How does a small helical protein cover a broad, greasy surface that is bordered by charges and exposed backbone? That was the problem posed by this site on peptidase M24 (PepQ) from Nitrososphaerota, where strands rich in nonpolar side chains lie among chemically mixed loops. Every structure and binding effect described here came from computation, and none should be taken as an experimental result.

The target had this sequence: MSFANANDLFDTGYHSTLNPLIIASGTNSSLPHAQVTKRKFADGDMITVDLTLRYRGYVSDATRTFGLGAISKEKRTVYEIVKESQKVGLKAVRPQKTCASVDDACRKIIEEHSYGPHFIHSTGHGIGLDVHENPSISGKSKEKLKKDMAITVEPGIYIPKRFGVRIEDSLIVKDRVYVMHKFTKDLIVI

The starting minibinder, 63 residues long, had this one: MTLKELLEKINEILDEIDDDDSDEEIAEKENEMREAVVEFFDENMKPPDDIAKDDGYDPNFEI

Modelled complex:
Amino acid sequence: MSFANANDLFDTGYHSTLNPLIIASGTNSSLPHAQVTKRKFADGDMITVDLTLRYRGYVSDATRTFGLGAISKEKRTVYEIVKESQKVGLKAVRPQKTCASVDDACRKIIEEHSYGPHFIHSTGHGIGLDVHENPSISGKSKEKLKKDMAITVEPGIYIPKRFGVRIEDSLIVKDRVYVMHKFTKDLIVI
Amino acid sequence: MTLKELLEKINEILDEIDDDDSDEEIAEKENEMREAVVEFFDENMKPPDDIAKDDGYDPNFEI
């Protein structure tokens, strides 16, 4: 059974609006939802690419942040903090754990490095036929994760008017999480 | 397409944008970038039927 057969339930003709493409470079990367602008990439940029994808009704949401040219020590350090936060967040996802516990895991890493005020959104959200569904993966959510839920884990640090970093995976909640994306979390610099 | 190739392609498209370009010309460039990003992500996403068959093991998670 290919994509087509496995997704017949999801390909019902229902197509919610996907998020706009985000390609946010340099100072624009400090804005979590910055849309494409005329700003050209420049040496030293961090570049956030965020895409929602629909195939036969099935939604995934992924973000990676990349570097161009001479990336400063501070930018590399912030990247590694977000990468560790995201890794810890993925490991915290288990059936019967609260959404708050996943957010706490990600947020604690970032707070321990003194960037807490710069992590300005929830760790993630449910996905399904819509890009954003319940549950919210936030510190206030007492909702428990259930096997086969689809959610995102997407910690980020955003330093106003300077740069930002976000790393996001879509995943399925299982005894060991099923991460939907195959590409690296290592910082790629071009 | 690799991540590096994607970013190089996006950079080339952005370099073609002129300050005098119309809204329609800019929208066309945005669509070009969107298509490249979609192609890249589609190639690197696990198929949904693998999700249905998978017992939750993720080798990248255990690294």

The first mutant, D50E, was predicted to be tolerated, with no real change from the start. Asp50, in the binder's third helix, only grazed the target's Tyr178, and glutamate did the same, carrying an identical charge on a longer arm. The starting design remained the current lead.

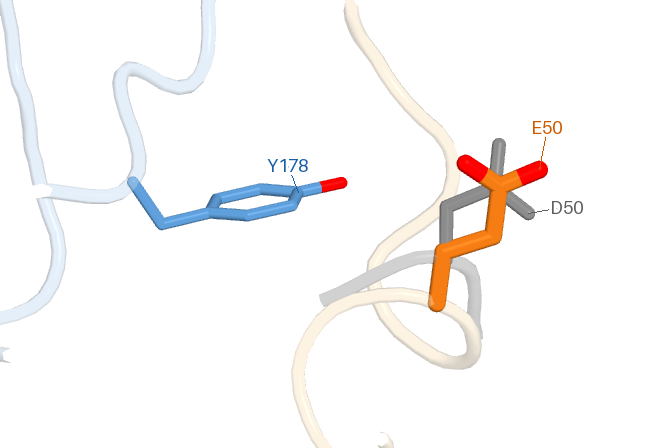
The D50E swap beside target Tyr178, with the old side chain in gray, the new one in orange and target residues in blue. Dashes in these pictures mark polar contacts in a single prediction; some don't hold up in repeat predictions, and the text doesn't count them.

Next came L7R, P47L and P48D together, a combination predicted to be damaging. Leu7, in the first helix, had rested on the target's Phe66 and Ile190, while binder Pro47 had brushed target Tyr178 and binder Pro48 had lain against target Tyr58. The mutant could not be placed reliably and was dropped. Putting charges against nonpolar surfaces was a plausible cause, though no single swap could be blamed.

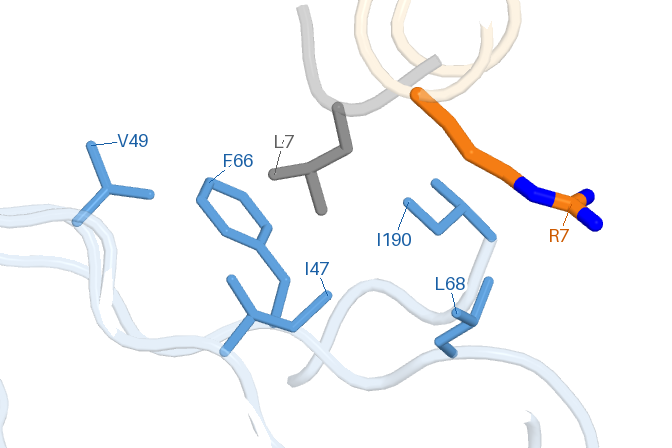
The L7R swap with target Ile47, Val49, Phe66, Leu68 and Ile190.

E8P was predicted to be tolerated, leaving the current lead in place. Both glutamate and proline made only glancing contact with the target's Ile190. Proline usually disturbs a helix, so a penalty in this first helix would have been unsurprising, and the contacts did not explain its absence.

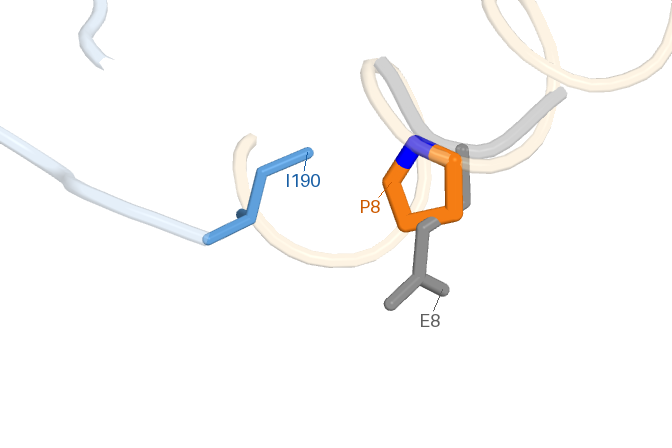
The E8P swap next to target Ile190.

A mutant combining I26F, F41L and P47F was predicted to be strongly advantageous, and it became the current lead. In the second helix, Ile26 had touched the target's Lys38, whereas Phe26 spread across target Val36, Thr37 and Lys38. Further along, the binder's new Leu41 kept target Leu51 and Phe183 and traded Ala62 for Leu53. In the following loop, Phe47 settled on target Tyr55, where proline had only skimmed target Tyr178.

The whole binder also moved, bringing its Leu7 onto the target's Phe41 and Ile47 while its Val37 and Val38 gave up some contacts. The new rings may have covered surface that smaller residues could not reach, but the credit belonged to the three swaps as a set.

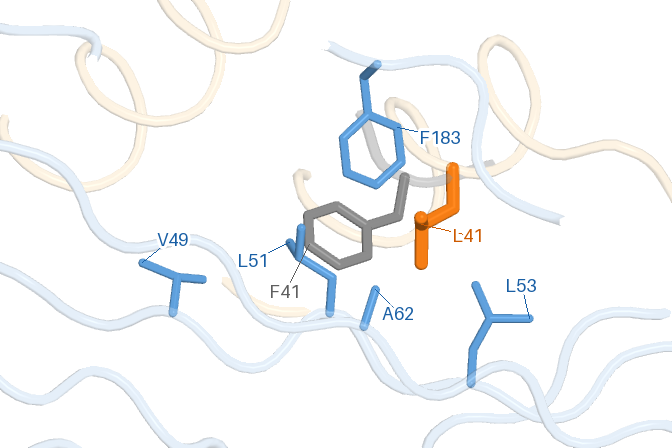
The binder's F41L swap among target Val49, Leu51, Leu53, Ala62 and Phe183.

For L7S, the predicted effect was severely damaging. Leu7 had nestled among the target's Phe41, Ile47, Phe66 and Ile190, and with serine no dependable binding arrangement emerged. Serine is small and polar, so it presumably could neither fill that oily patch nor find a hydrogen-bond partner there. The earlier arginine mutant fitted the same preference for a nonpolar side chain. Leucine stayed.

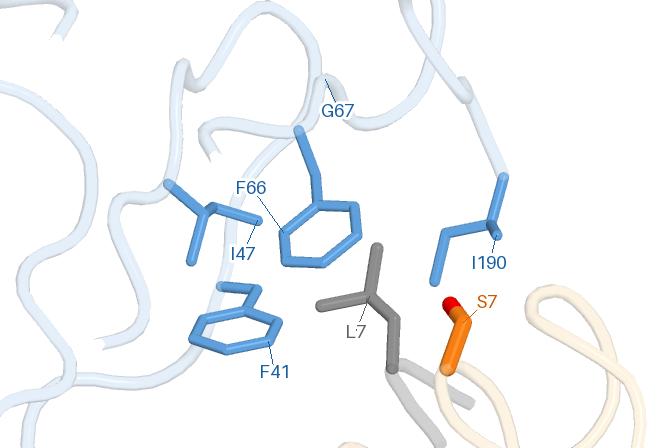
The L7S swap, laid onto the earlier design's pose, with target Phe41, Ile47, Phe66 and Ile190.

L14W, also in the first helix, was predicted to be tolerated without being a gain. Leu14 had leaned on the target's Phe41 and made a backbone hydrogen bond to its Lys40. Tryptophan kept target Phe41, reached Ile23 and Val36, and hydrogen-bonded to the backbone of Arg39. However, the binder shifted, and its Leu7 lost target Phe41 and Ile47. Gains and losses may have cancelled, and the swap was not kept.

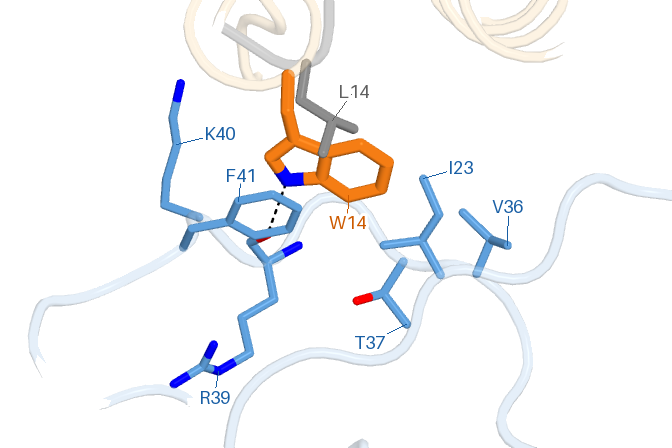
The L14W swap with target Ile23, Val36, Arg39, Lys40 and Phe41.

Together, E30A, K46Y and P48D were predicted to be severely damaging, and they were discarded. Glu30, in the second helix, had lain on the target's Leu21 and Val36. The binder's loop residue Lys46 had stretched along target Tyr178, Met180 and Lys182, pairing backbones with Met180, and binder Pro48 had met target Tyr58. The mutant had no trustworthy placement to compare with this. P48D had now appeared in two damaging mutants, which cast suspicion on it without isolating it.

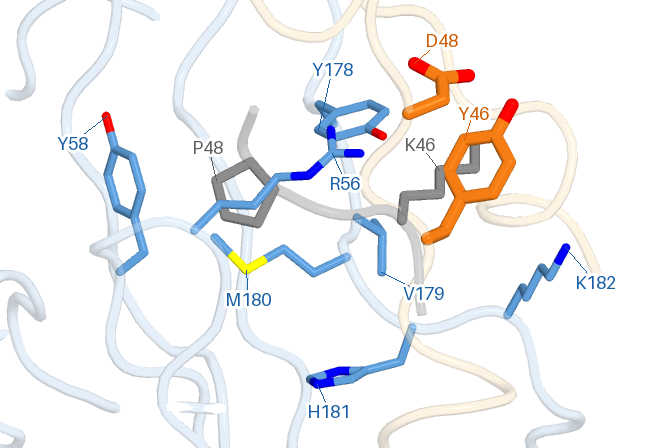
The K46Y and P48D swaps with target Arg56, Tyr58 and the stretch from Tyr178 to Lys182.

N31Y was predicted to be neutral. Neither asparagine nor tyrosine at this second-helix position held a lasting contact with the target, so the added ring apparently had nothing to cover. The current lead was unchanged.

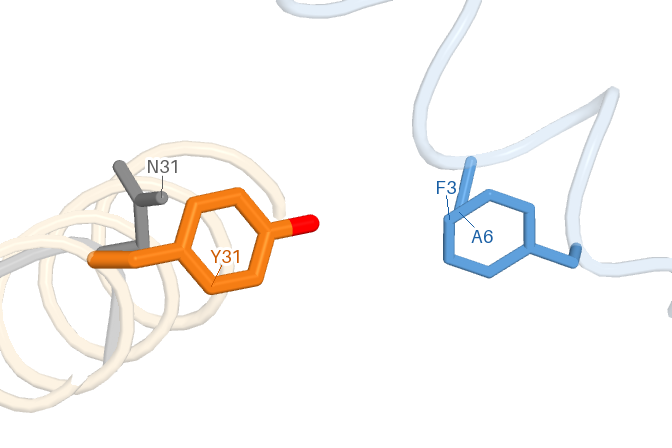
The N31Y swap with target Phe3 and Ala6.

The mutant carrying L3F, R34Y and I63L was predicted to be damaging. Leu3, early in the first helix, had touched the target's Phe66 and Ile188, and the binder's terminal Ile63 had touched target Val177. Neither replacement kept a steady contact. In the second helix, Tyr34 met target Leu51, whereas arginine had met Leu9 and Leu21. The binder moved, losing some Leu7 packing and its Leu14 hydrogen bond. Any of the swaps might have driven that movement, and none was kept.

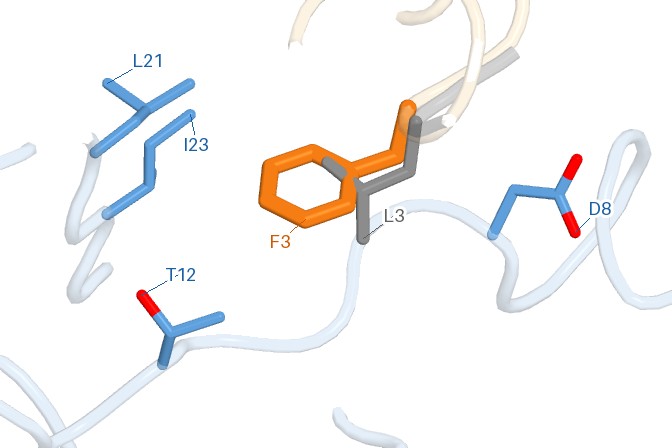
The L3F swap, with the old binder laid onto the new pose, and target Asp8, Thr12, Leu21 and Ile23.

On its own, K4V was predicted to be tolerated, though it did not displace the current lead. Lys4, in the first helix, had lain across the target's Ile188 and Ile190. The shorter valine kept only Ile188, and the binder's Glu8 also lost target Ile190. Those particular contacts seemed to contribute little.

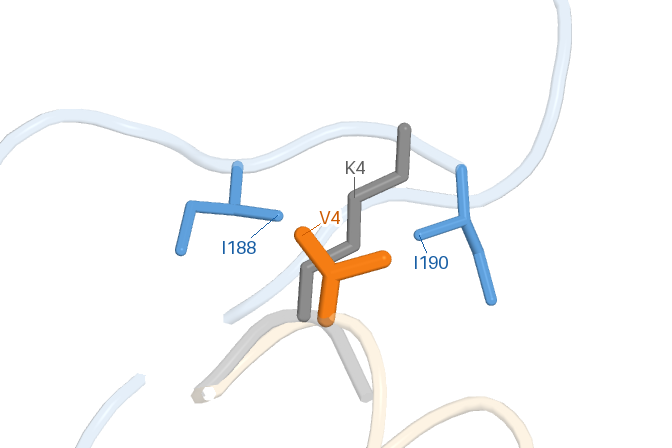
The K4V swap beside target Ile188 and Ile190.

D42V was predicted to be advantageous. Late in the second helix, Asp42 had sat against the target's Tyr14 and hydrogen-bonded to it. Valine lay instead on target Tyr55, the ring that the binder's Phe47 also used. Stripping water from a carboxylate is costly, so a small nonpolar group may have suited this aromatic neighborhood better, even at the price of a hydrogen bond. This mutant became the current lead.

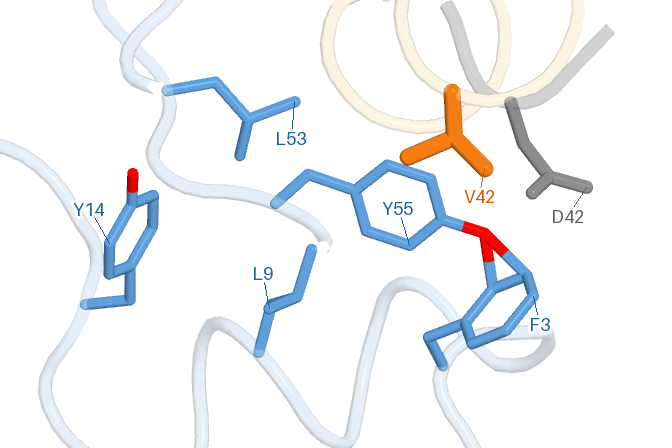
The D42V swap with target Phe3, Leu9, Tyr14, Leu53 and Tyr55.

Then came L3A, which was predicted to be advantageous and was carried forward. Leu3 had contacted the target's Arg64, Phe66, Phe183 and Ile188, and alanine retained only Phe66. Elsewhere, the binder's Glu35 gained a hydrogen bond to target His15. The local contacts did not explain the improvement. Perhaps a smaller residue let the helices settle more comfortably, which would also fit the damaging mutant that had included phenylalanine here.

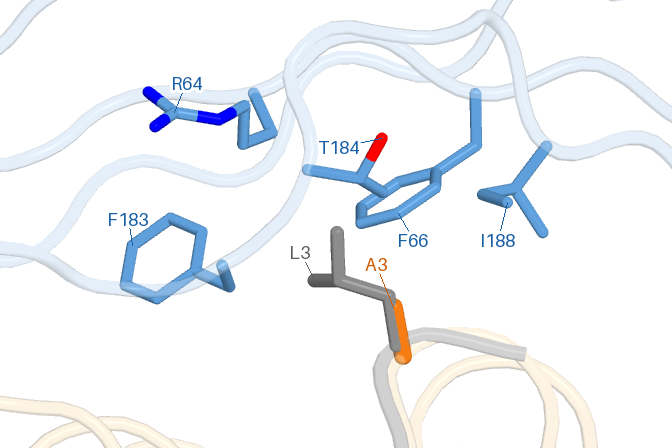
The L3A swap with target Arg64, Phe66, Phe183 and Ile188.

As a group, K4M, L14H and F26E were predicted to be damaging. Met4 kept the target's Ile188 but lost Ile190. His14 stayed on target Phe41 and hydrogen-bonded to the backbone of Thr37, replacing the bond to Lys40. Glu26 formed a salt bridge with target Lys38 but gave up Val36 and Thr37, and the binder's Leu7 lost part of its packing. An exposed ion pair may have been poor compensation for the ring's coverage, although the swaps were not tested separately. The current lead stood.

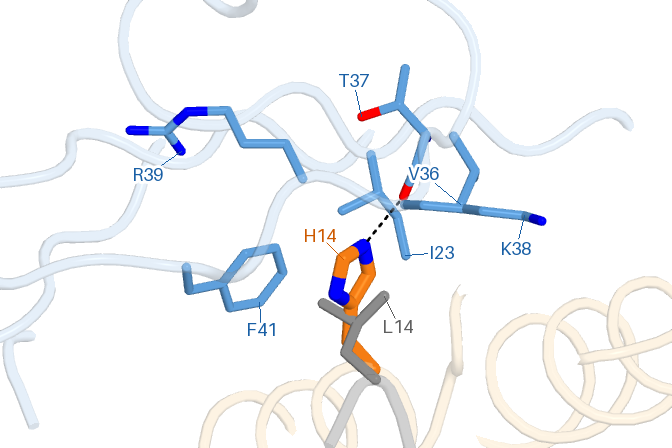
The L14H swap with target Ile23, Val36, Thr37, Lys38, Arg39 and Phe41.

Combining V42S, F47K and D49L was predicted to be damaging. Val42 had rested on the target's Tyr55, and Phe47 on its Tyr55, Arg56 and Tyr58. Serine and lysine merely brushed target Leu53 and Tyr178, respectively. In the third helix, Asp49 had formed a salt bridge with target Arg56, while leucine found no steady partner. The binder shifted too. Losing packing and charge pairing on the same patch probably mattered, in unknown proportions, and the mutant was set aside.

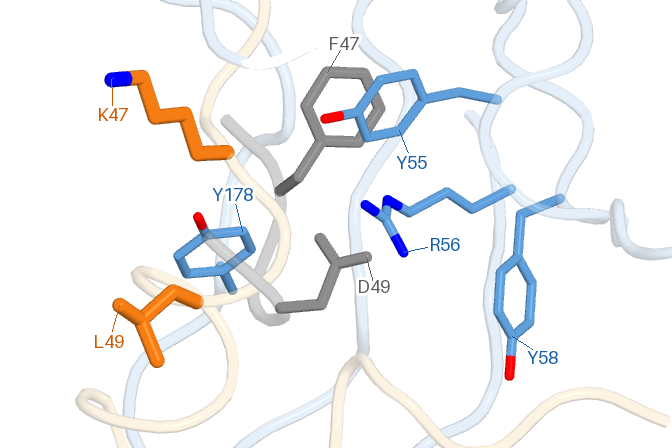
The F47K and D49L swaps with target Tyr55, Arg56, Tyr58 and Tyr178.

N11H was predicted to be tolerated, making little difference. In the first helix, asparagine and histidine both lay against the target's Phe41, so one polar side chain seemed to stand in for the other. The current lead kept Asn11.

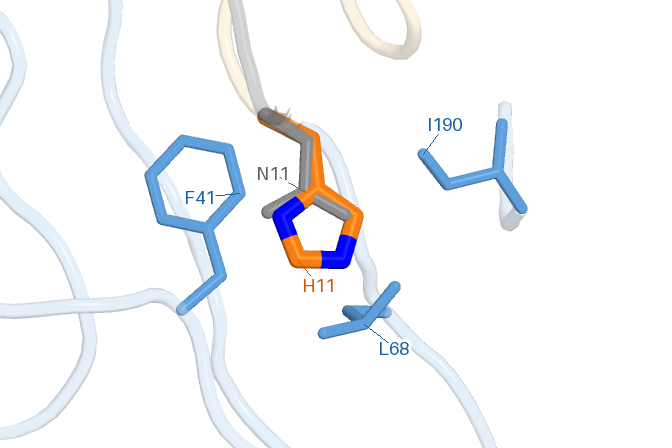
The N11H swap with target Phe41, Leu68 and Ile190.

With K4V, F40T and N44F, the predicted outcome was severely damaging. Val4 scarcely reached the target's Ile188 and Ile190, on which lysine had rested. In the second helix, Thr40 still touched target Phe183, but with a much smaller side chain than Phe40. Phe44 preserved asparagine's contact with target Phe183 and its backbone pairing with Lys182, and added packing on that lysine. The binder moved, losing contacts with target His15 and Thr17. Because K4V alone had been tolerated in an earlier lead, suspicion fell on the other two swaps or on the combination, and none was adopted.

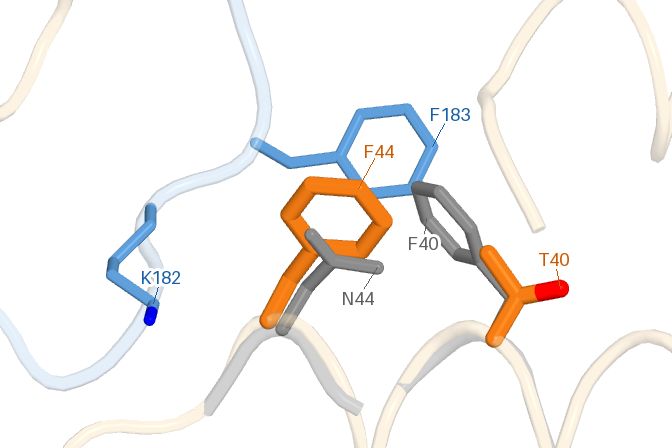
The N44F and F40T swaps beside target Lys182 and Phe183.

The best design overall therefore carried L3A, I26F, F41L, D42V and P47F, a set predicted to be strongly advantageous relative to the start, with a confidently modelled interface.

Its sequence was: MTAKELLEKINEILDEIDDDDSDEEFAEKENEMREAVVEFLVENMKFPDDIAKDDGYDPNFEI

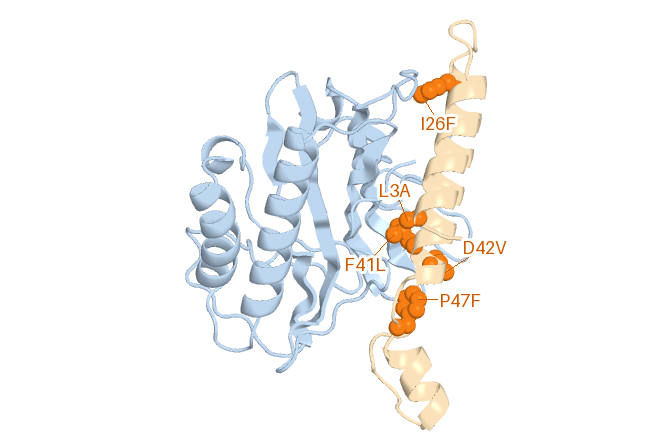
The whole final complex, with the target in pale blue, the binder in pale orange and the side chains that differ from the start as orange spheres.

So what did this target want from a binder? The predictions favored nonpolar side chains of suitable size on several separate patches. The clearest case was the binder's Leu7, seated among target Phe41, Ile47, Phe66 and Ile190. Single swaps also supported valine at binder position 42, against target Tyr55, and a small alanine at position 3. As a group, the predictions favored an aromatic ring at binder position 26 over target Val36 to Lys38, leucine at 41 on target Leu51 and Leu53, and another ring at 47 beside target Tyr55 and Tyr58.

Around those patches, the best design paired the backbones of its Asn44 and Lys46 with target Lys182 and Met180, laid its Phe40 on target Phe183 and its Pro48 on target Tyr58, and offered Asp49 and Asp50 to target Arg56. The individual worth of those contacts was not established.

Above all, the predictions argued against a polar residue at binder position 7. More tentatively, since the swaps came in groups, they disfavored charges at 26, 47 or 48, extra bulk at 3, and shrinking 40 while enlarging 44. Swaps at 4, 8, 11, 14, 31 and 50 bought nothing on their own, and a side chain that touched more of the target did not necessarily improve predicted binding.